The target was an acyltransferase from Flavobacteriales, possibly a single domain of it, and the binder was a 64-residue miniprotein.

Target sequence: MFPQNIILGDYVYLGPGGMINAMGGVEICTGTIIGPNFLILSANHNFNSKKLVPYDETHILKKVTIGVGCWIGANVILTPGTTIGKGVIIGAGAVVSGIIPDYSIVVGNPAKIIKQRDKEQFDLLISQEAYYLKSKNGGIIKPNFDGI

Starting design: GNFIRFKDIEGRQAELFKKAQRLVRKEAKKAGRPFTDEEFDAAFEKLLEELEAEDAERRRRARQ

Folding the sequences together gives this model.
Amino acid sequence: MFPQNIILGDYVYLGPGGMINAMGGVEICTGTIIGPNFLILSANHNFNSKKLVPYDETHILKKVTIGVGCWIGANVILTPGTTIGKGVIIGAGAVVSGIIPDYSIVVGNPAKIIKQRDKEQFDLLISQEAYYLKSKNGGIIKPNFDGI
Amino acid sequence: GNFIRFKDIEGRQAELFKKAQRLVRKEAKKAGRPFTDEEFDAAFEKLLEELEAEDAERRRRARQ
Repeated sequence: MFPQNIILGDYVYLGPGGMINAMGGVEICTGTIIGPNFLILSANHNFNSKKLVPYDETHILKKVTIGVGCWIGANVILTPGTTIGKGVIIGAGAVVSGIIPDYSIVVGNPAKIIKQRDKEQFDLLISQEAYYLKSKNGGIIKPNFDGI
Repeated sequence: GNFIRFKDIEGRQAELFKKAQRLVRKEAKKAGRPFTDEEFDAAFEKLLEELEAEDAERRRRARQ
């Protein structure tokens, strides 16, 4: 399970039904919002085994990092070693691997960068700590008991 | 299992997770050893019970 390998920033939202394999480590930075039913994988079985098929008892660990102020849509899969820069938007249903540069808008499987967002506007808002969840909770993230 | 699963706690999943981490890290430091998955799960479940009790109390007061 490896809960010790997860680092969450402030004002982070993790959508319901999401799952993390944190064996290789997972960092999700401040202000990032992740939609429902996400899957984050930080390890693979050792499919390069010389002893057993399809893999052996060992693992190949690759940390996943998600930068500040990202929006990750519903049903997104992040594969081991995925490194997501700040201000990235990932469209629903994408399967993402590798390095996603800051400010990118990414869609699909395989994931492709289709656009860049306004860097100067994004950085200005970050310098002001203009995180959505901060504004919604009056600057404090609290447990929400609004449901009956 | 190898997965941490985030249930729907009305947007409070990340904060509850962080609070559970802080609790078990404090105890692990006192014990001089890493916390276990069972210790984390127990801390998380206790915090979830506290949230549910607070929600039930809020509902009770709203009816008065």

All structures and effects on binding described here came from computer prediction, not laboratory measurement.

The binder's short strand, Ile4 to Phe6, made backbone hydrogen bonds with target Gly17, Gly18 and Ile20. Its first helix lay along the target's N-terminal stretch, from Pro3 to Leu14, and its second reached target Met1, Pro3 and Phe145. Each round tested swaps on the working design, the best one so far.

## Round 1: position 8

Serine went in place of Asp8, a binder loop residue resting on target Pro16. The sequence containing this swap was predicted to bind more loosely, and it was set aside. Ser8 still met Pro16, but the binder's Gly1 and Asp37 lost hydrogen bonds to target Met1. The local contacts offered no clear explanation.

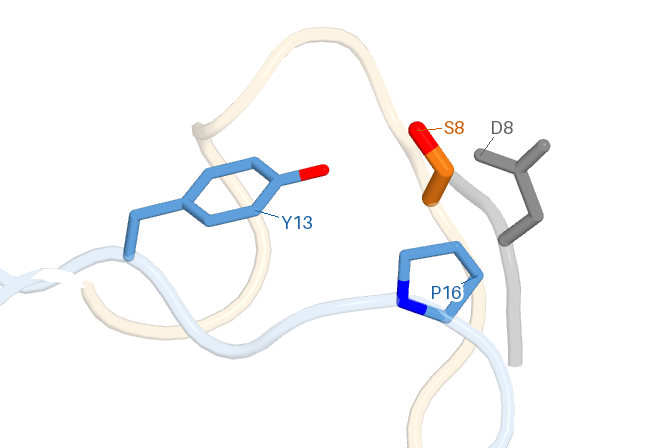
Serine in place of Asp8 near target Tyr13 and Pro16, with the old side chain gray, the new one orange and target residues blue. The close-ups each come from a single predicted structure, whose polar contacts are dashed; the text follows the consensus of the predictions, so the two can differ.

## Round 2: positions 10, 37 and 40

Alanine replaced loop residue Glu10, which grazed target Asn144. In the second helix, leucine replaced Asp37, which hydrogen-bonded to target Met1, and isoleucine replaced Phe40, which lay against target Pro3. Predicted binding was far weaker, and the swaps were dropped. No reliable pose emerged. Losing a hydrogen bond and an aromatic ring may both have mattered.

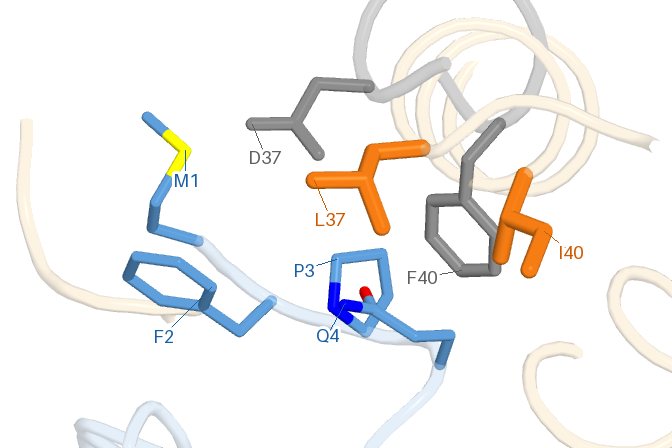
Leucine at 37 and isoleucine at 40, with target Met1, Phe2, Pro3 and Gln4.

## Round 3: positions 40, 51 and 59

Along the second helix, isoleucine replaced Phe40, alanine replaced Leu51 and lysine replaced Arg59. The old residues met target Pro3, Phe145 and, faintly, Ile148, respectively. According to the model, binding decreased, so none was kept. The pose was uncertain, though shrinking two hydrophobic side chains plausibly cost packing.

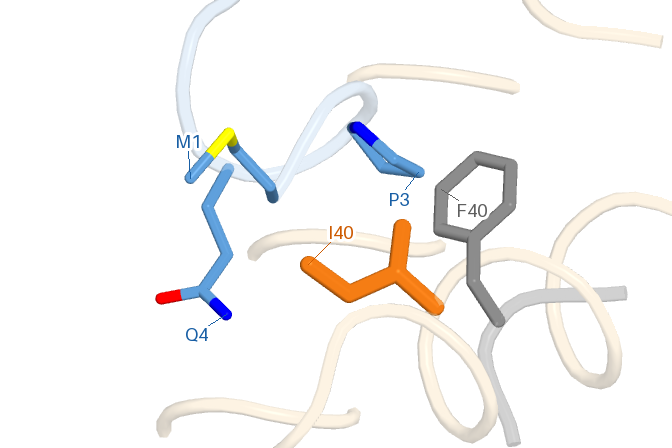
Isoleucine in place of Phe40, with target Met1, Pro3 and Gln4.

## Round 4: position 8

Alanine went in place of Asp8, beside target Pro16. With this swap, the binder was expected to hold more loosely, and aspartate stayed. Ala8 kept the proline contact, while binder Ala14 lost target Leu14. Since serine also fell short, aspartate may have helped shape the loop.

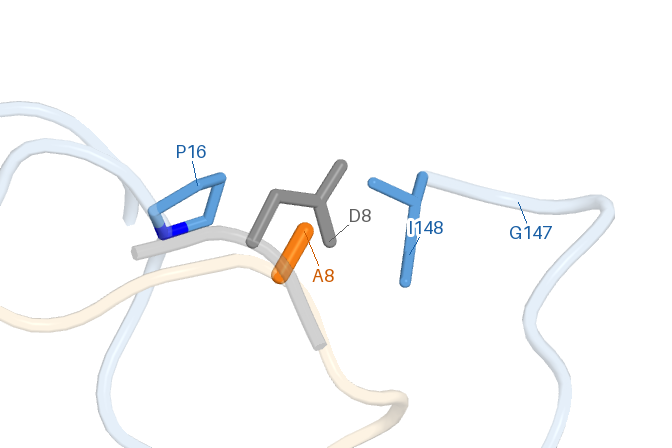
Alanine in place of Asp8, with target Pro16, Gly147 and Ile148.

## Round 5: positions 3, 12 and 59

Glutamine replaced Phe3, which covered target Met19, Asn21, Leu39 and Leu41. Leucine replaced loop residue Arg12, against target Pro143, and glutamate replaced Arg59, which brushed target Ile148. This sequence was predicted to bind less tightly and was discarded. Gln3 kept only Met19, the other two made no lasting contact, and the pose shifted, breaking binder Ile4's backbone bond to target Ile20. Uncovering a largely hydrophobic patch may have contributed.

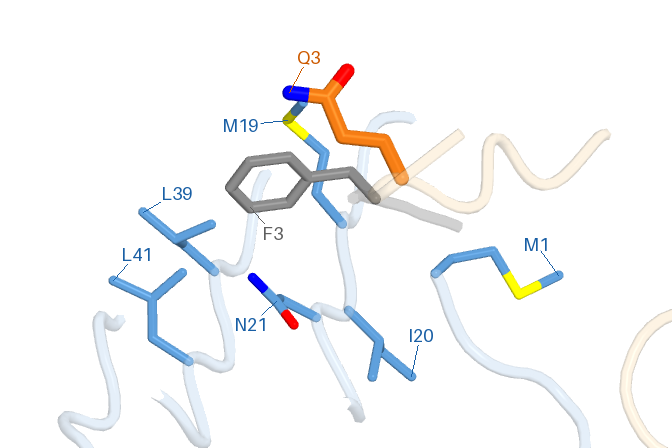
Glutamine in place of Phe3, with target Met19, Asn21, Leu39 and Leu41.

## Round 6: position 17

Serine went in place of Phe17, which reached from the first helix to target Pro3, Ile6 and Leu8. The swap left modelled binding far weaker and was rejected. The binder could no longer be placed with confidence, probably because a small polar side chain could not cover this greasy surface.

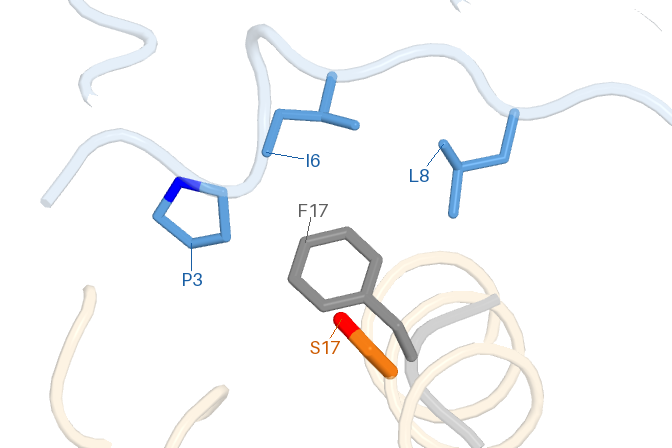
Serine in place of Phe17, overlaid on the earlier pose, with target Pro3, Ile6 and Leu8.

## Round 7: position 28

Glutamate replaced Ala28, a first-helix residue with no consistent target contact. According to the model, binding increased, and this became the working design. Glu28 also stayed clear of the target, but binder Asp37 moved from target Met1 to Phe2 and Gln4, and binder Phe40 took over Gln4 from Phe35. The benefit was probably indirect, perhaps a resettling of the helices.

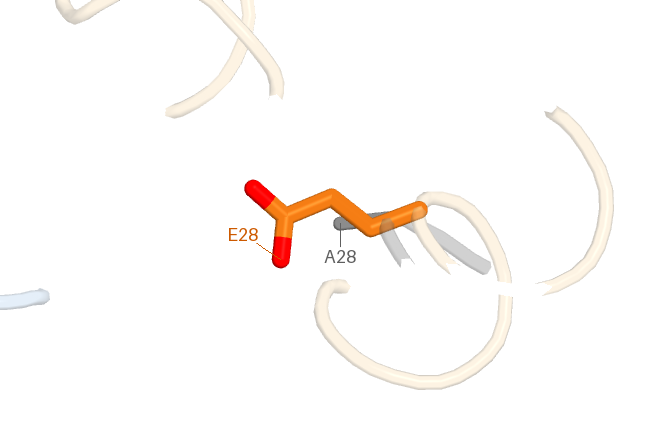
Glutamate in place of Ala28, with no target residue close enough to draw.

## Round 8: position 37

Asparagine replaced Asp37, which now leaned on target Phe2 and hydrogen-bonded to target Gln4. With asparagine, the binder was predicted to bind about as before, so the working design stood. Both contacts survived, suggesting that they did not need a negative charge.

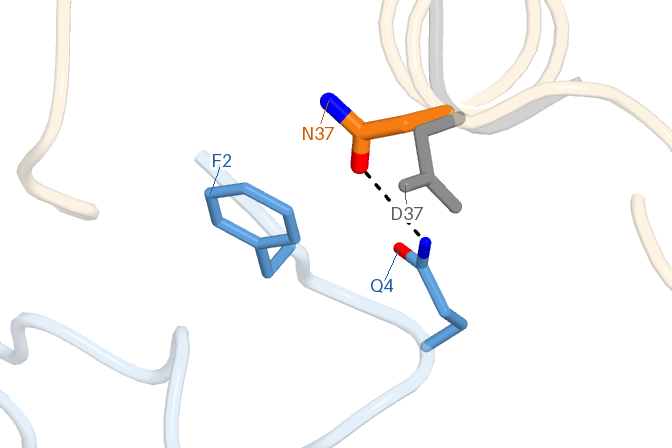
Asparagine in place of Asp37, with target Phe2 and Gln4.

## Round 9: position 19

Glutamate went in place of Lys19, which lay against target Phe145 from the first helix. The resulting sequence bound with roughly unchanged tightness in the prediction, and lysine stayed. Glu19 made no stable contact, so the lysine's touch had probably been worth little.

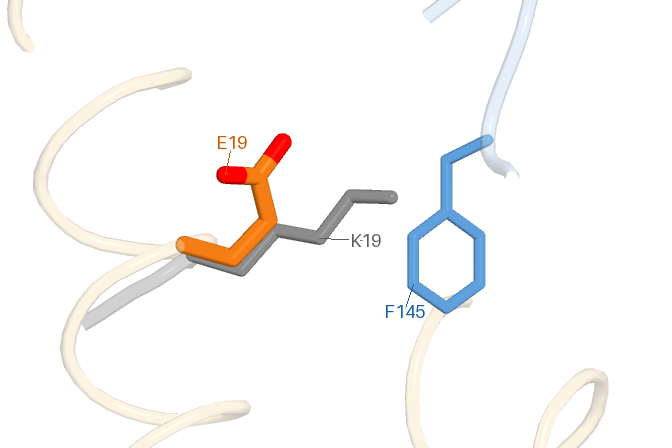
Glutamate in place of Lys19, with target Phe145.

## Round 10: positions 14, 17 and 44

Isoleucine replaced Ala14, nestled against target Val12 and Leu14. Threonine replaced Phe17, over target Pro3, Ile6 and Leu8, and glycine replaced Phe44, also on Pro3. Together they left predicted binding far weaker and were abandoned. There was no dependable pose. Losing Phe17 echoed round 6, but crowding at 14 or a helix-loosening glycine could also have hurt.

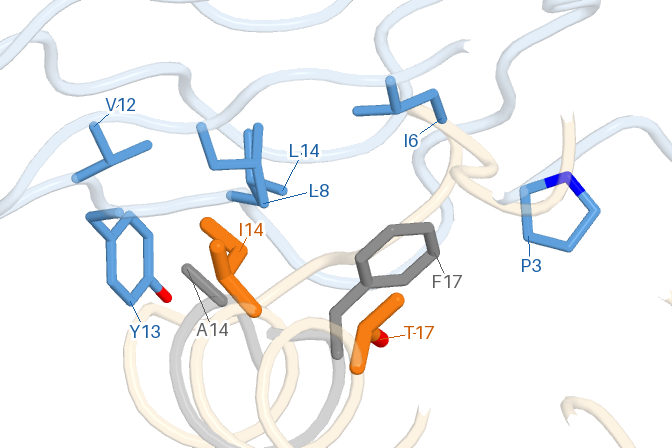
Isoleucine at 14 and threonine at 17, overlaid on the earlier pose, with target Pro3, Ile6, Leu8, Val12 and Leu14.

## Round 11: positions 3, 12 and 51

Serine replaced Phe3, which covered target Asn21, Leu39 and Leu41. Isoleucine replaced Arg12, now hydrogen-bonded to the backbone of target Lys142, and tyrosine replaced Leu51, on target Phe145. The model indicated decreased binding, and the swaps were left behind. Ser3 reached only target Met19, Ile12 lost contact, and Tyr51 merely skimmed Phe145. Binder Glu15 also approached the like-charged target Asp10. As in round 5, Phe3 and Arg12 changed together, so neither could be singled out.

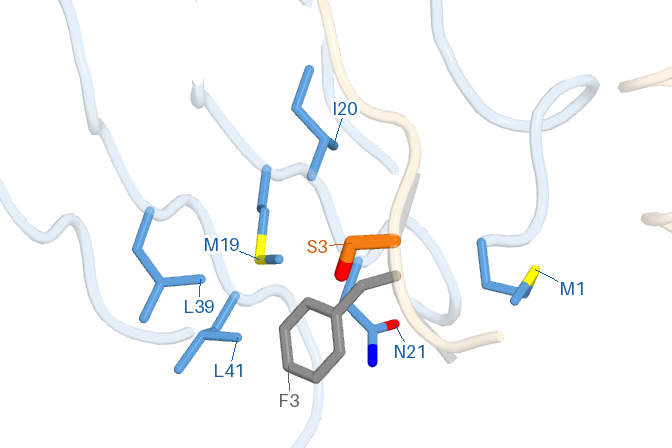
Serine in place of Phe3, with target Met19, Asn21, Leu39 and Leu41.

## Round 12: position 21

Methionine replaced Gln21, which hydrogen-bonded from the first helix to the backbone of target Pro3 and Ile6. This variant was expected to bind more loosely, so glutamine remained. Met21 rested on target Pro3 and Gln4, but that packing apparently did not repay the lost hydrogen bonds.

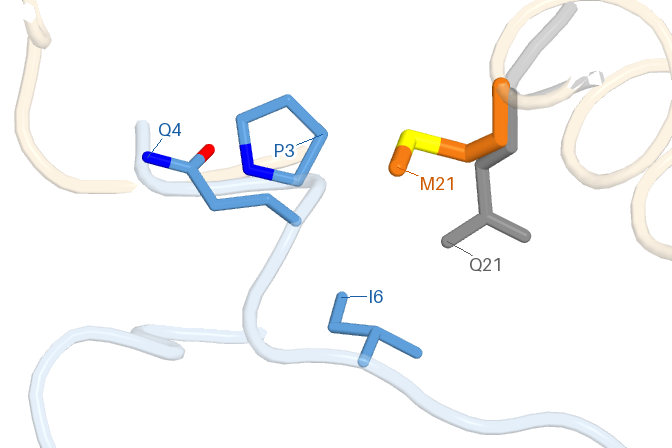
Methionine in place of Gln21, with target Pro3, Gln4 and Ile6.

## Round 13: position 9

Valine went in place of Ile9, a loop residue with no regular target contact. The sequence containing valine was predicted to bind more tightly and became the working design. Val9 made no regular contact either, leaving the gain unexplained.

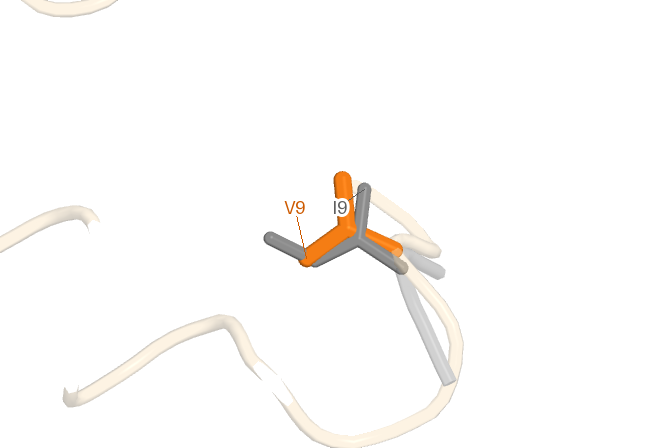
Valine in place of Ile9, with no target residue close enough to draw.

## Round 14: positions 21, 25 and 54

Arginine replaced Gln21, the backbone partner of target Pro3 and Ile6. Lysines replaced Arg25, which grazed target Gln4, and Glu54, on target Phe145. The swaps left the modelled binder holding less tightly and were not retained. Arg21 kept the hydrogen bonds and Lys54 the packing, while Lys25 lost its faint contact. With so much preserved, the cause was unclear, though the binder had gained positive charge.

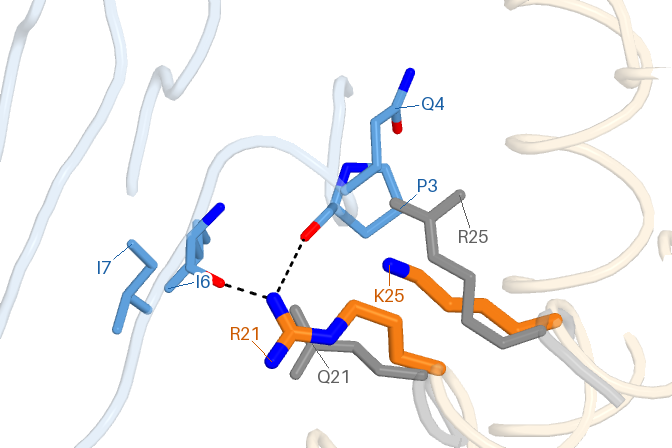
Arginine at 21 and lysine at 25, with target Pro3, Gln4, Ile6 and Ile7.

## Round 15: positions 10, 19 and 41

Asparagine replaced Glu10, which had no persistent target contact, and glutamate replaced Lys19, on target Phe145. Serine replaced Asp41 in the second helix, which lay against target Met1 and hydrogen-bonded to the backbone of Met1 and Phe2. According to the model, binding increased, and all three entered the working design. Asn10 stayed clear, Glu19 rested on Phe145, and Ser41 kept only the bond to Met1. These contacts did not explain the gain, and Glu19 alone had made little difference earlier.

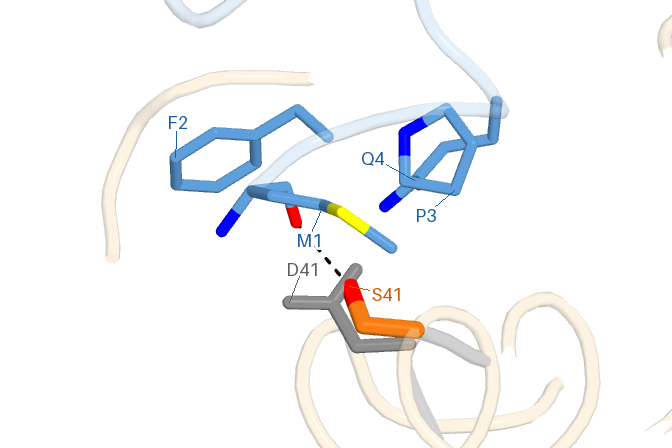
Serine in place of Asp41, with target Met1, Phe2, Pro3 and Gln4.

## Round 16: position 6

Tyrosine went in place of strand residue Phe6, which nestled among target Leu14, Ile20 and Phe38 and made backbone bonds to Gly17 and Gly18. With tyrosine, predicted binding was far looser, and phenylalanine stayed. Tyr6 only skimmed target Leu14, Gly15 and Pro16, and the backbone bonds vanished. The hydrophobic pocket probably could not accommodate the added hydroxyl.

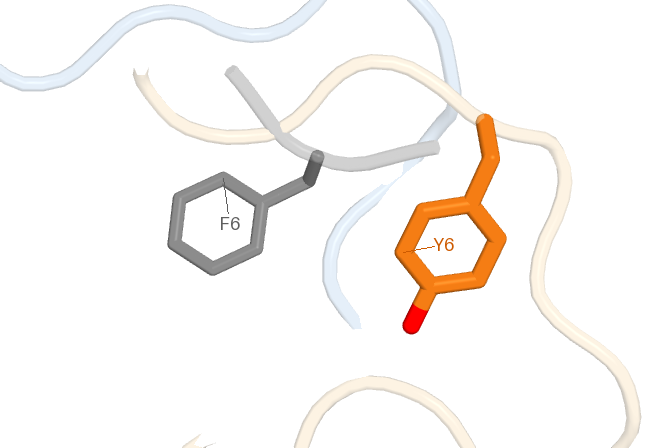
Tyrosine in place of Phe6, with the old binder overlaid on the new pose and no target residue close enough to draw.

## What the target wants

The best design carried Val9, Asn10, Glu19, Glu28 and Ser41. It had a confidently modelled interface and far better predicted binding than the start.

Final design: GNFIRFKDVNGRQAELFKEAQRLVRKEEKKAGRPFTDEEFSAAFEKLLEELEAEDAERRRRARQ

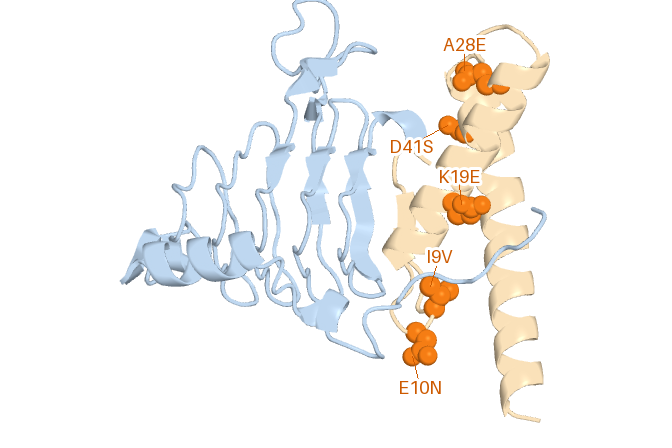
The final complex, with the target pale blue, the binder pale orange and changed side chains as orange spheres.

The predictions favored a binder strand paired with the target's backbone and two aromatic anchors: Phe6 among target Leu14, Ile20 and Phe38, and Phe17 over target Pro3, Ile6 and Leu8. They also favored a hydrogen-bonding side chain at binder position 21, preferably glutamine, and aspartate at 8, while 37 accepted aspartate or asparagine. Grouped swaps gave weaker support for keeping the binder's Phe3, Phe40, Phe44 and Leu51 on their hydrophobic patches.

The changes to avoid were a hydroxyl on the ring at 6, a small polar residue at 17, and packing in exchange for hydrogen bonds at 21. Predicted gains came from positions with peripheral target contact or none.